# Mutating a nanobody against a Comamonadaceae bacteriohemerythrin

Target, a bacteriohemerythrin from Comamonadaceae: MNTRLSQGHEAAENPLIWSDAFLLGYGPMDDTHREFVAVVSALIGSDDTRIAACFAEVEKHLRDHFSTEDRWMVETDFPPRDCHIDEHAAVLKSLEEVKERLVQGDFFTVRDFARELAKWFPGHADYLDSALSHWMSKLRTGGKPIVLRRKLSFDGSVIPETK

Starting binder, a nanobody (VHH): EVQLVESGGGLVQPGGSLRLSCAASGVTLRILLVGWFRQAPGKGREFVATHMNYRGRVRTNYADSVKGRFTISRDNAGNSVYLQMNSLRAEDTAVYYCLFLGPIVGGGPRMKFYWGQGTQVTVSS

Backbone model:
Amino acid sequence: MNTRLSQGHEAAENPLIWSDAFLLGYGPMDDTHREFVAVVSALIGSDDTRIAACFAEVEKHLRDHFSTEDRWMVETDFPPRDCHIDEHAAVLKSLEEVKERLVQGDFFTVRDFARELAKWFPGHADYLDSALSHWMSKLRTGGKPIVLRRKLSFDGSVIPETK
Amino acid sequence: EVQLVESGGGLVQPGGSLRLSCAASGVTLRILLVGWFRQAPGKGREFVATHMNYRGRVRTNYADSVKGRFTISRDNAGNSVYLQMNSLRAEDTAVYYCLFLGPIVGGGPRMKFYWGQGTQVTVSS
């Protein structure tokens, strides 16, 4: 029996692999989510010599990812934005705590954080990001690009076709 | 398939009250947010009120122009949302649309917004 299988908690604990099932239908978000999967998977699979560099890529990605989505939510007056932004902030708080542990050489905590991100992401994407994706897609497809909060709130592009 | 049906609109004098209702049909579970938007003649659609319950945290938000006069409420058992509108003013004249954030029927856990067809509120002496 392969001893890797006896330590297969990492593999069985859901290595994140991109599939079209992650596509939400808003291109900028889908591109960002492809990158999320890539950087988190790299951190999960990193050895001790690469873990700090892989963690830095995850940190850069999460800060860019969440700041972009938070900006979209505020600028478009996205109705459920408060809960969504709070969830992003909680992840960044955990990231900063884990960064301290990385400096101390606690690589277990860093990899555990990466596995927790991988577990967290599908639910976050399905419940919160899908709503944002749907919101942003309807605003964009309603004609004019939305660039200011006033224009976004009551532009005809916000009214979806009901079926 | 989810359909939203608004009711309760009509003509009312300034200072009067109306109660709007919106009921979902087609059965949705785990509706995260319910709300109301309005669109006055010649204007874009304006936020009015929302109620969201996410992970046990309840958040209610109102547009500044309606705070203290309008109250959103929700019927837990029936997937219905209400808007009690008191002290109505001429500027409240609009088509009022209800809004759901809930799962896609047959699409797993993914969420989307559902809009109603609208109900007319006219405040005129």

The site was mostly helical. The target's loop residues F78, P79 and P80 formed a nonpolar surface with its helical C83, Y127, L128, A131 and W135. The target also offered four acids, D82, D86, E87 and D126, and backbone groups at A21 and L23. The starting binder placed CDR1 on the two prolines, CDR2 along P80 to E87, and CDR3 mainly along D126 to W135.

All structures and effects here came from a prediction model, not from measurement. Each step mutated the reference, meaning the best binder up to that point, and was compared with it. Residues are numbered sequentially along each chain, not by an antibody scheme.

## 1. R59->Y

In CDR2, R59 lay against the target's D82 and formed salt bridges with D82 and D86. With tyrosine in its place, the design ranked higher and became the reference.

The binder shifted, and Y59 rested on the target's D82 and C83 while hydrogen bonding to D86. The ring's packing and the hydroxyl's bond may have more than repaid the lost charge pairing.

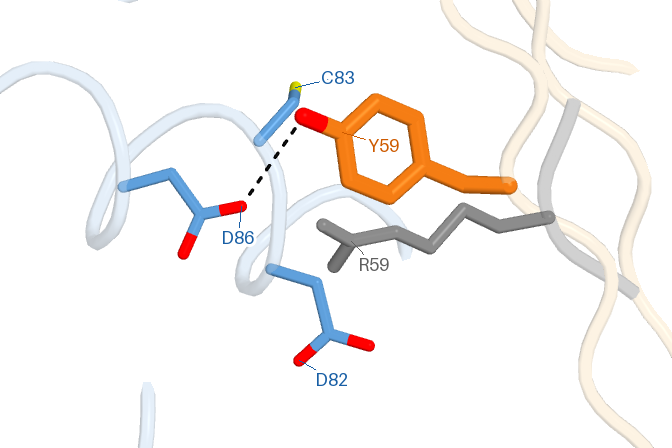
R59->Y beside the target's D82, C83 and D86, with the old side chain gray, the new one orange and target residues blue. Throughout, dashed lines are the polar contacts of just the one model drawn; the text counts only contacts that most of the models share.

## 2. L99->P

Proline replaced L99, a CDR3 residue in contact with the target's P79. Predicted binding was far weaker, so leucine stayed.

The variant could not be placed on the target with confidence. Proline lacks a backbone NH and restricts the chain, so it may have distorted the base of CDR3.

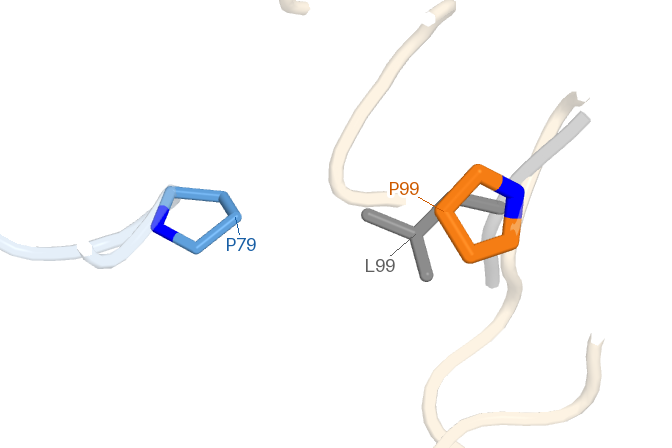
L99->P near the target's P79, with the variant laid onto the reference pose.

## 3. P109->R and F113->M

Both mutations fell in CDR3. P109 touched the target's D126, while F113 nestled among the target's F78, P79, P80, A131 and W135 and made a backbone hydrogen bond to H134. The pair ranked far lower and was dropped.

In a shifted pose, R109 still touched the target's D126, but M113 kept only W135, and the binder's L99 left P79. A flexible methionine probably could not fill the ring's space, although the arginine may have contributed too.

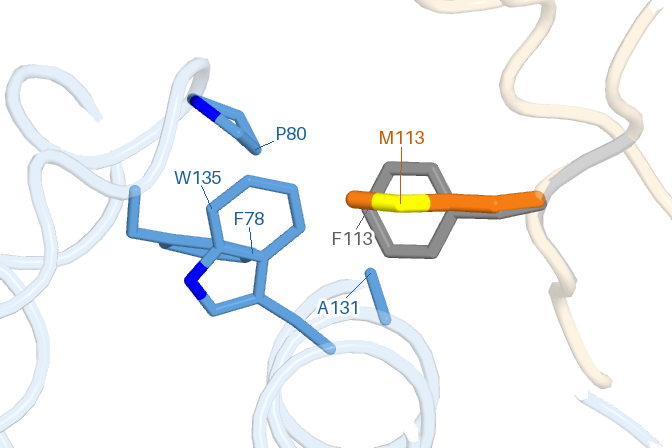
F113->M among the target's F78, P80, A131 and W135, with the old binder laid onto the new pose.

## 4. R55->L and P109->T

R55 in CDR2 formed a salt bridge with the target's E87, and P109 in CDR3 sat against the target's D126. Changing them to leucine and threonine was predicted to be harmful, and neither was kept.

The binder moved, leaving L55 only grazing the target's E87. T109 hydrogen bonded to the target's D126 and leaned on Y127. These new contacts did not add up to a better design, and the cost could not be assigned to either mutation.

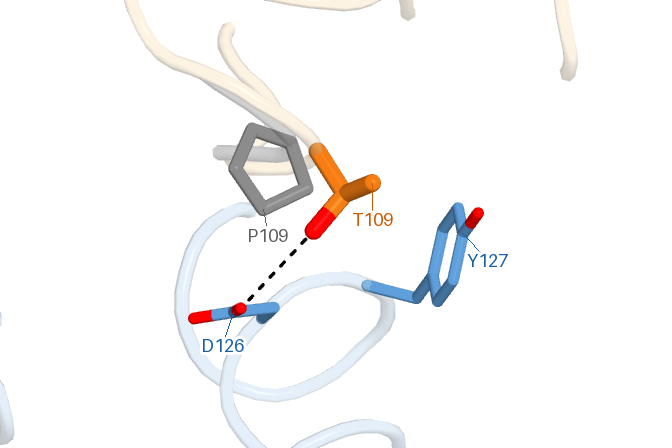
P109->T with the target's D126 and Y127.

## 5. P109->A and M111->Q

This step again changed P109, next to the target's D126. It also changed M111 of CDR3, which lay across the target's Y127 and A131 with a backbone hydrogen bond to S130. Predicted affinity rose, and both mutations entered the reference.

A109 now touched the target's Y127, and Q111 kept all of methionine's contacts, while the binder's R57 lost a salt bridge to the target's D86. The contacts did not clearly explain the gain. Alanine may have relaxed the loop, or glutamine may have suited a partly exposed position.

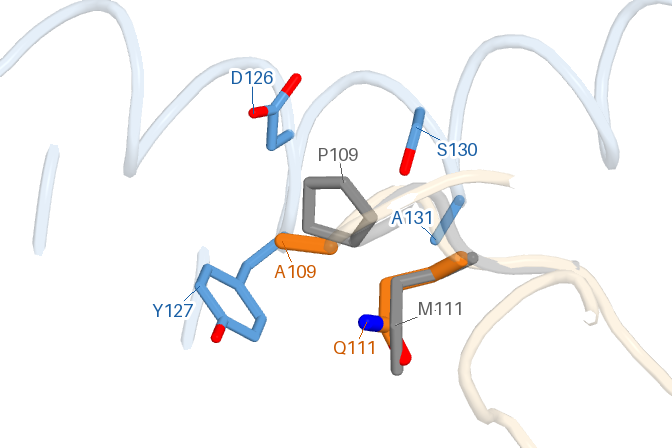
M111->Q and P109->A alongside the target's D126, Y127, S130 and A131.

## 6. F113->N

Asparagine replaced F113, the CDR3 residue that contacted the target's F78, P79, P80, A131 and W135 and bonded through its backbone to H134. The variant was predicted to bind far worse and was discarded.

No reliable pose emerged. This single mutation isolated position 113 and suggested, in line with step 3, that the phenyl ring anchored the binder. A small polar amide would be a poor match for so nonpolar a patch.

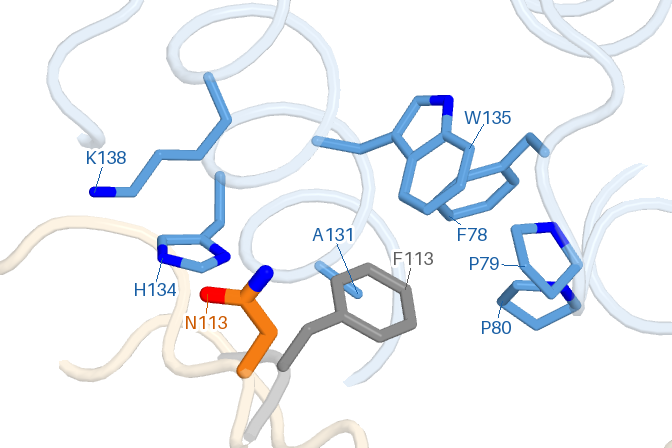
F113->N laid onto the reference pose, near the target's F78, P79, P80, A131, H134 and W135.

## 7. M52->D and Y54->F

In CDR2, M52 covered the target's P80 and C83, and Y54 met the target's C83, Y127 and L128. The double mutant ranked far below the reference, which stayed in place.

Its position on the target was uncertain. Aspartate would bring a negative charge onto a nonpolar spot flanked by acids, a plausible cause. The loss of tyrosine's hydroxyl was not tested separately and could also have mattered.

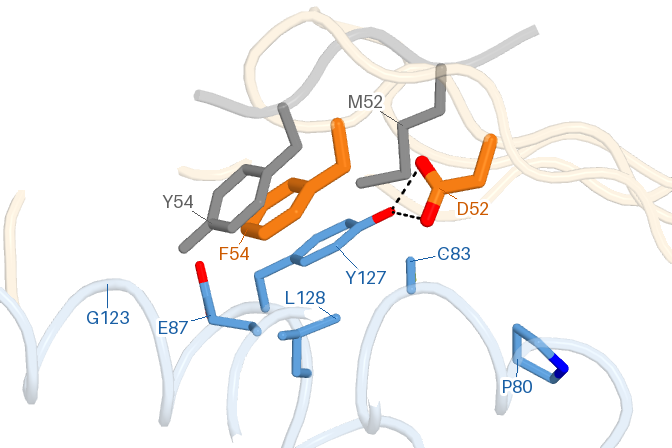
Y54->F and M52->D with the target's P80, C83, E87, Y127 and L128.

## 8. R55->N

R55, the CDR2 partner of the target's E87, became asparagine. The mutation was predicted to be harmless but brought no gain, so the reference kept arginine.

The pose shifted, and N55 hardly reached the target's E87. The salt bridge therefore seemed dispensable, perhaps because exposed charges are already well satisfied by water. Its loss alone was thus unlikely to explain step 4.

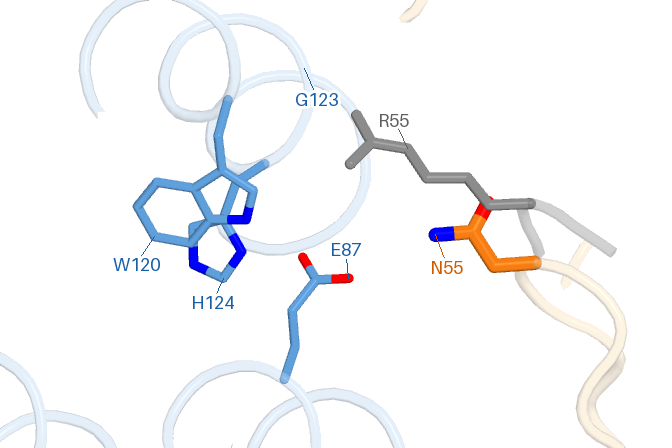
R55->N with the target's E87, W120, G123 and H124.

## 9. L99->Y

At the base of CDR3, L99 touched the target's P79 and was exchanged for tyrosine. Predicted affinity fell, and leucine was retained.

Y99 still met the target's P79, but the binder shifted and its framework residue F37 lost contact with that proline. Aromatic rings often pack well on proline, yet this one may have been too bulky for a spot shared with neighbors.

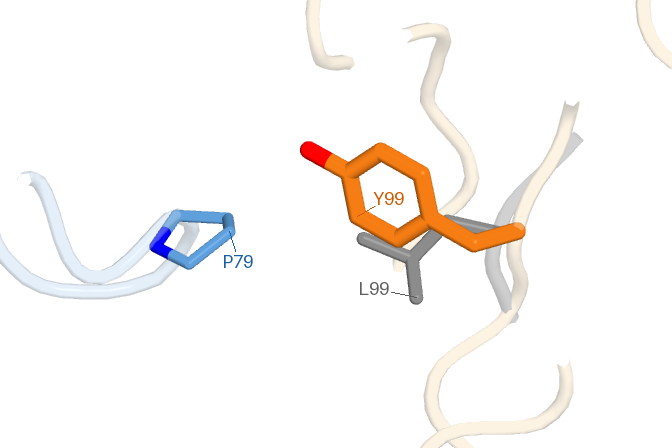
L99->Y next to the target's P79.

## 10. T50->R and R110->F

T50 in CDR2 only brushed the target's P79. R110 in CDR3 hydrogen bonded to the target's backbone at A21 and L23, lay against L24, D126 and S130, and formed a salt bridge with D126. Together the mutations were predicted to be very harmful and were not kept.

The model found no convincing placement. Phenylalanine could supply neither the charge nor the side-chain hydrogen bonds of R110, and a long arginine at 50 may have crowded the target's P79. Either might have been enough.

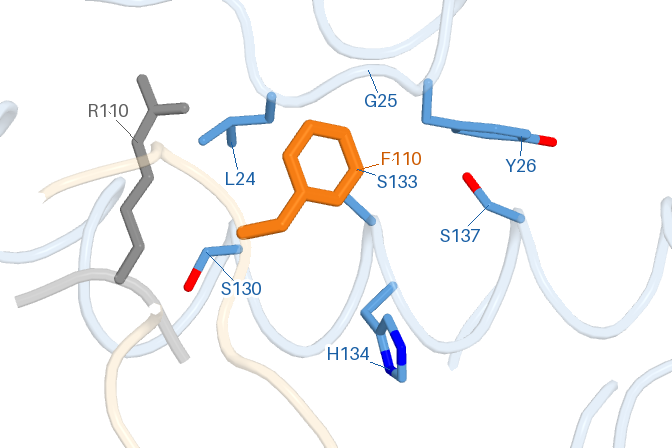
R110->F laid onto the reference pose, near the target's L24, G25, Y26, S130 and H134.

## 11. L33->V and L101->M

Two binder leucines changed: L33 in CDR1, which contacted the target's P79 and P80, and L101 in CDR3, which contacted its P80 and A131. Predicted binding became much weaker, and both leucines stayed.

Although both replacements were nonpolar, no dependable pose resulted. Packing around the target's P80 may have been sensitive to shape, with valine too short or methionine too flexible. The step did not distinguish the two.

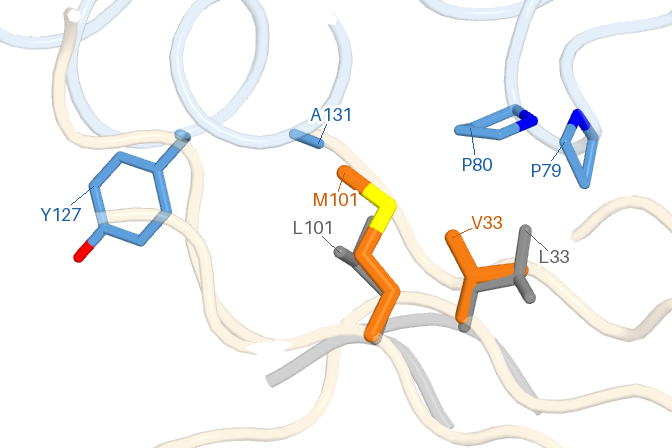
L101->M and L33->V laid onto the reference pose, with the target's P79, P80, Y127 and A131.

## 12. R55->Y, Y59->F and L99->T

In CDR2, R55 paired with the target's E87, while Y59 rested on the target's D82 and C83 and hydrogen bonded to D86. L99 in CDR3 touched the target's P79. The triple mutant ranked far lower and was set aside.

In the altered pose, Y55 reached the target's Y127, F59 kept its packing without the bond to D86, and T99 made no consistent contact. The binder's N61 also lost a hydrogen bond to the target's D82, and its L101 and Q111 came away from P80 and A131, respectively. The combination seemed to loosen the interface broadly.

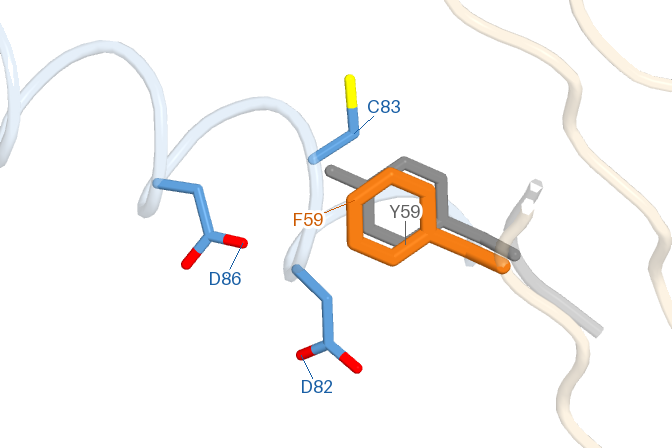
Y59->F facing the target's D82, C83 and D86.

## 13. L32->Y, L33->D and R110->S

In CDR1, L32 skimmed the target's Y127 and L33 sat on its P79 and P80. R110 of CDR3 engaged the target's A21, L23, L24, D126 and S130. With all three mutated, predicted affinity fell sharply, and the reference was unchanged.

The complex could not be modelled with confidence. Aspartate would put a charge against the target's prolines, and serine would be too short to replace arginine's bonds. Both were plausible causes, though neither was separated from the tyrosine at 32.

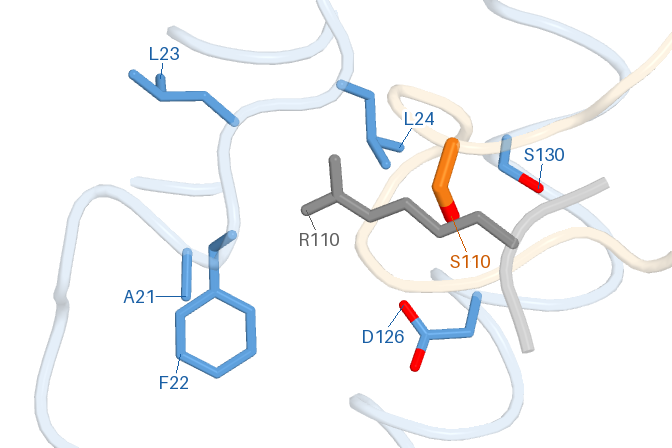
R110->S laid onto the reference pose, with the target's A21, L23, L24, D126 and S130.

## 14. L33->M, Y59->R and R110->K

One residue changed in each CDR. L33 touched the target's P79 and P80, and Y59 its D82, C83 and D86. R110 held the target's A21 and L23 backbone and contacted L24, D126 and S130. This design was predicted to bind better and became the reference, undoing step 1.

M33 stayed on both target prolines, and R59 touched the target's C83 and formed a salt bridge with D86. K110 kept the bond to the target's A21, the salt bridge to D126 and the packing on L24 and S130, but not the bond to L23. The binder's F113 lost contact with the target's P79. The contacts gave no clear reason for the gain. Methionine may have fitted the prolines better, but no mutation was isolated.

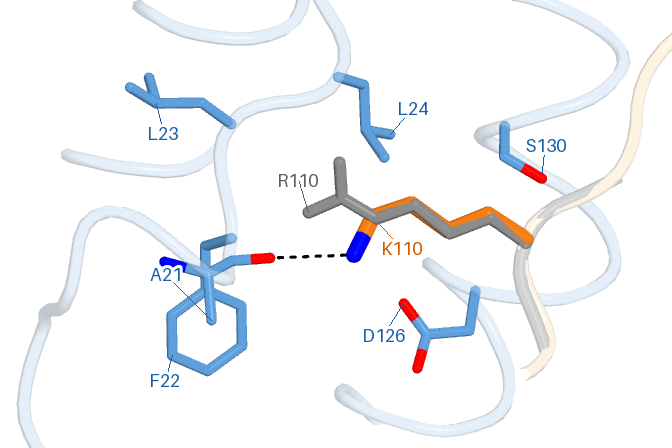
R110->K among the target's A21, F22, L23, L24, D126 and S130.

## 15. I31->V

I31 in CDR1, which had no lasting contact with the target, was shortened to valine. The design ranked about level with the reference, and isoleucine stayed.

V31 made no stable contact either, so the small trim probably left the interface undisturbed.

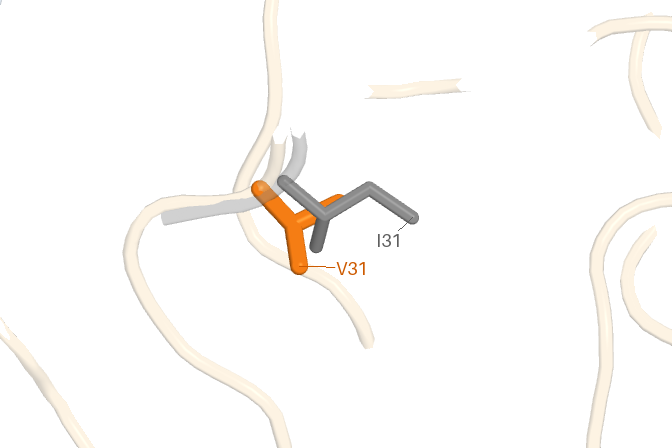
I31->V, with no target residue close enough to be drawn.

## 16. I31->V and A109->P

The same mutation of the noncontacting I31 was combined with a return to proline at A109, the CDR3 residue now touching the target's D126 and Y127. Predicted binding was far weaker, and the pair was rejected.

P109 touched the same target residues and V31 still had no regular partner, so contacts did not explain the drop. Because I31->V alone had been neutral, proline was the likely cause, perhaps by stiffening the loop. This also fitted the gain in step 5.

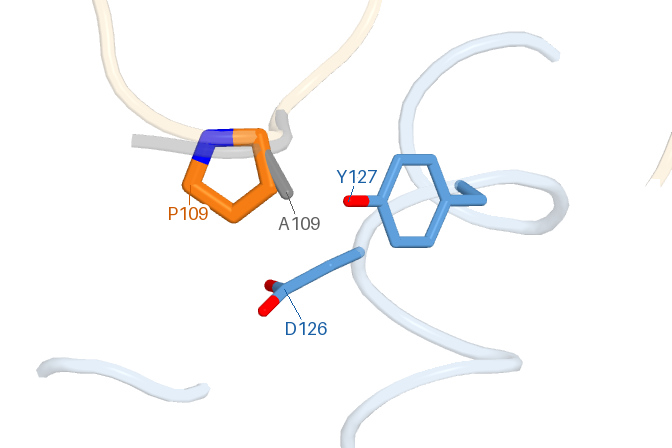
A109->P against the target's D126 and Y127.

## 17. K110->R and Q111->L

In CDR3, K110 bonded to the target's A21 and D126 and touched L24 and S130. Q111 lay over the target's Y127 and A131, its backbone bonded to S130. Mutating both was predicted to be strongly harmful, so lysine and glutamine remained.

R110 regained the bond to the target's L23 backbone, and L111 kept glutamine's contacts, leaving the loss unexplained by contacts. Since arginine had served in earlier references, branched, nonpolar leucine was perhaps the poorer fit, but it was not tested alone.

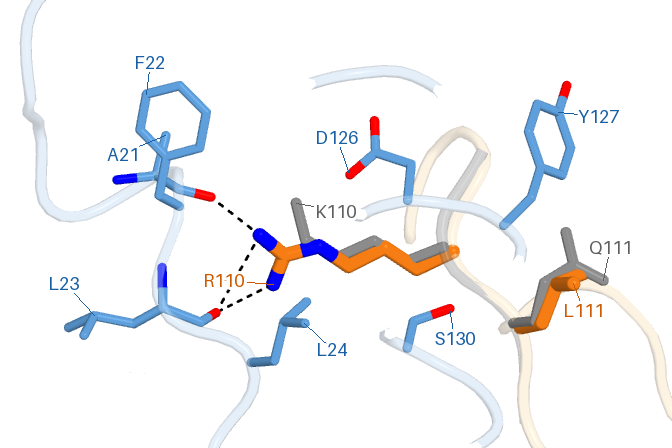
K110->R and Q111->L with the target's A21, L23, L24, D126, Y127 and S130.

## 18. R59->Q, Q111->N and F113->Y

R59 in CDR2 contacted the target's C83 and D86. In CDR3, Q111 met the target's Y127, S130 and A131, and F113 its F78, P80, A131, H134 and W135. The variant ranked far lower and was not carried forward.

No trustworthy pose was obtained. Glutamine removed a charge, asparagine shortened a side chain, and tyrosine added a hydroxyl where the target was largely nonpolar. Any of these might have been responsible.

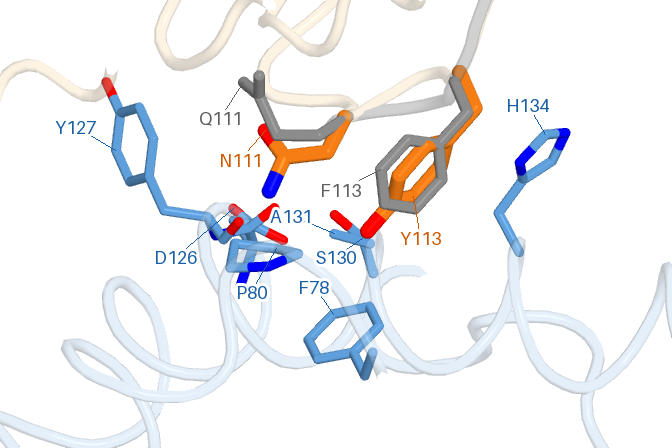
F113->Y and Q111->N laid onto the reference pose, near the target's F78, P80, Y127, S130, A131 and H134.

## The final design

The best design was the reference from step 14: EVQLVESGGGLVQPGGSLRLSCAASGVTLRILMVGWFRQAPGKGREFVATHMNYRGRVRTNYADSVKGRFTISRDNAGNSVYLQMNSLRAEDTAVYYCLFLGPIVGGGAKQKFYWGQGTQVTVSS

It differed from the start by L33->M, P109->A, R110->K and M111->Q, with position 59 back at arginine. It ranked far higher than the starting binder, and its predicted interface was moderately confident.

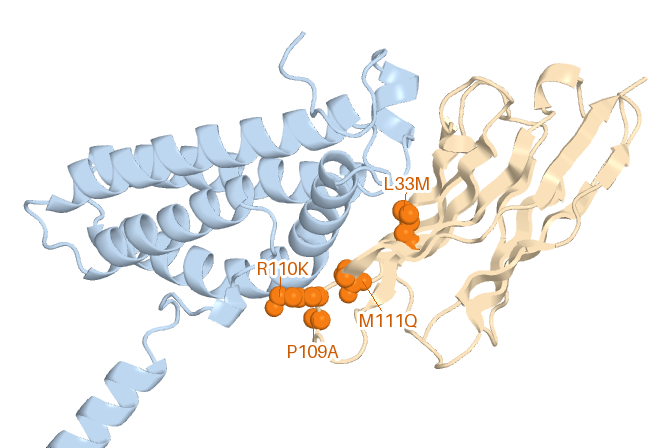
The whole final complex, with the target pale blue, the binder pale orange and the side chains that differ from the start as orange spheres.

## What the predictions favored against this target

The predictions favored closely fitted nonpolar packing around the target's P79, P80 and A131, supplied by the binder's M33, F37, M52, L99, L101 and F113. Single mutations gave the clearest support for phenylalanine at 113 and leucine at 99. Both leucine and methionine served at 33.

Along the target's D126 to A131 stretch, the preferred binder combination was alanine at 109, a long positive side chain at 110 reaching the target's D126 and A21 backbone, and glutamine at 111. In CDR2, Y54 spanned the target's C83, E87, Y127 and L128, and either arginine or tyrosine at 59 gave the target's D86 a partner. The binder tolerated asparagine at 55 and valine at 31.

The predictions argued against proline or tyrosine at binder position 99, asparagine at 113 and, very probably, proline at 109. Less certainly, since the mutations came in groups, they disfavored acids at 33 or 52, an uncharged residue at 110, leucine or asparagine at 111, and methionine or tyrosine in place of F113.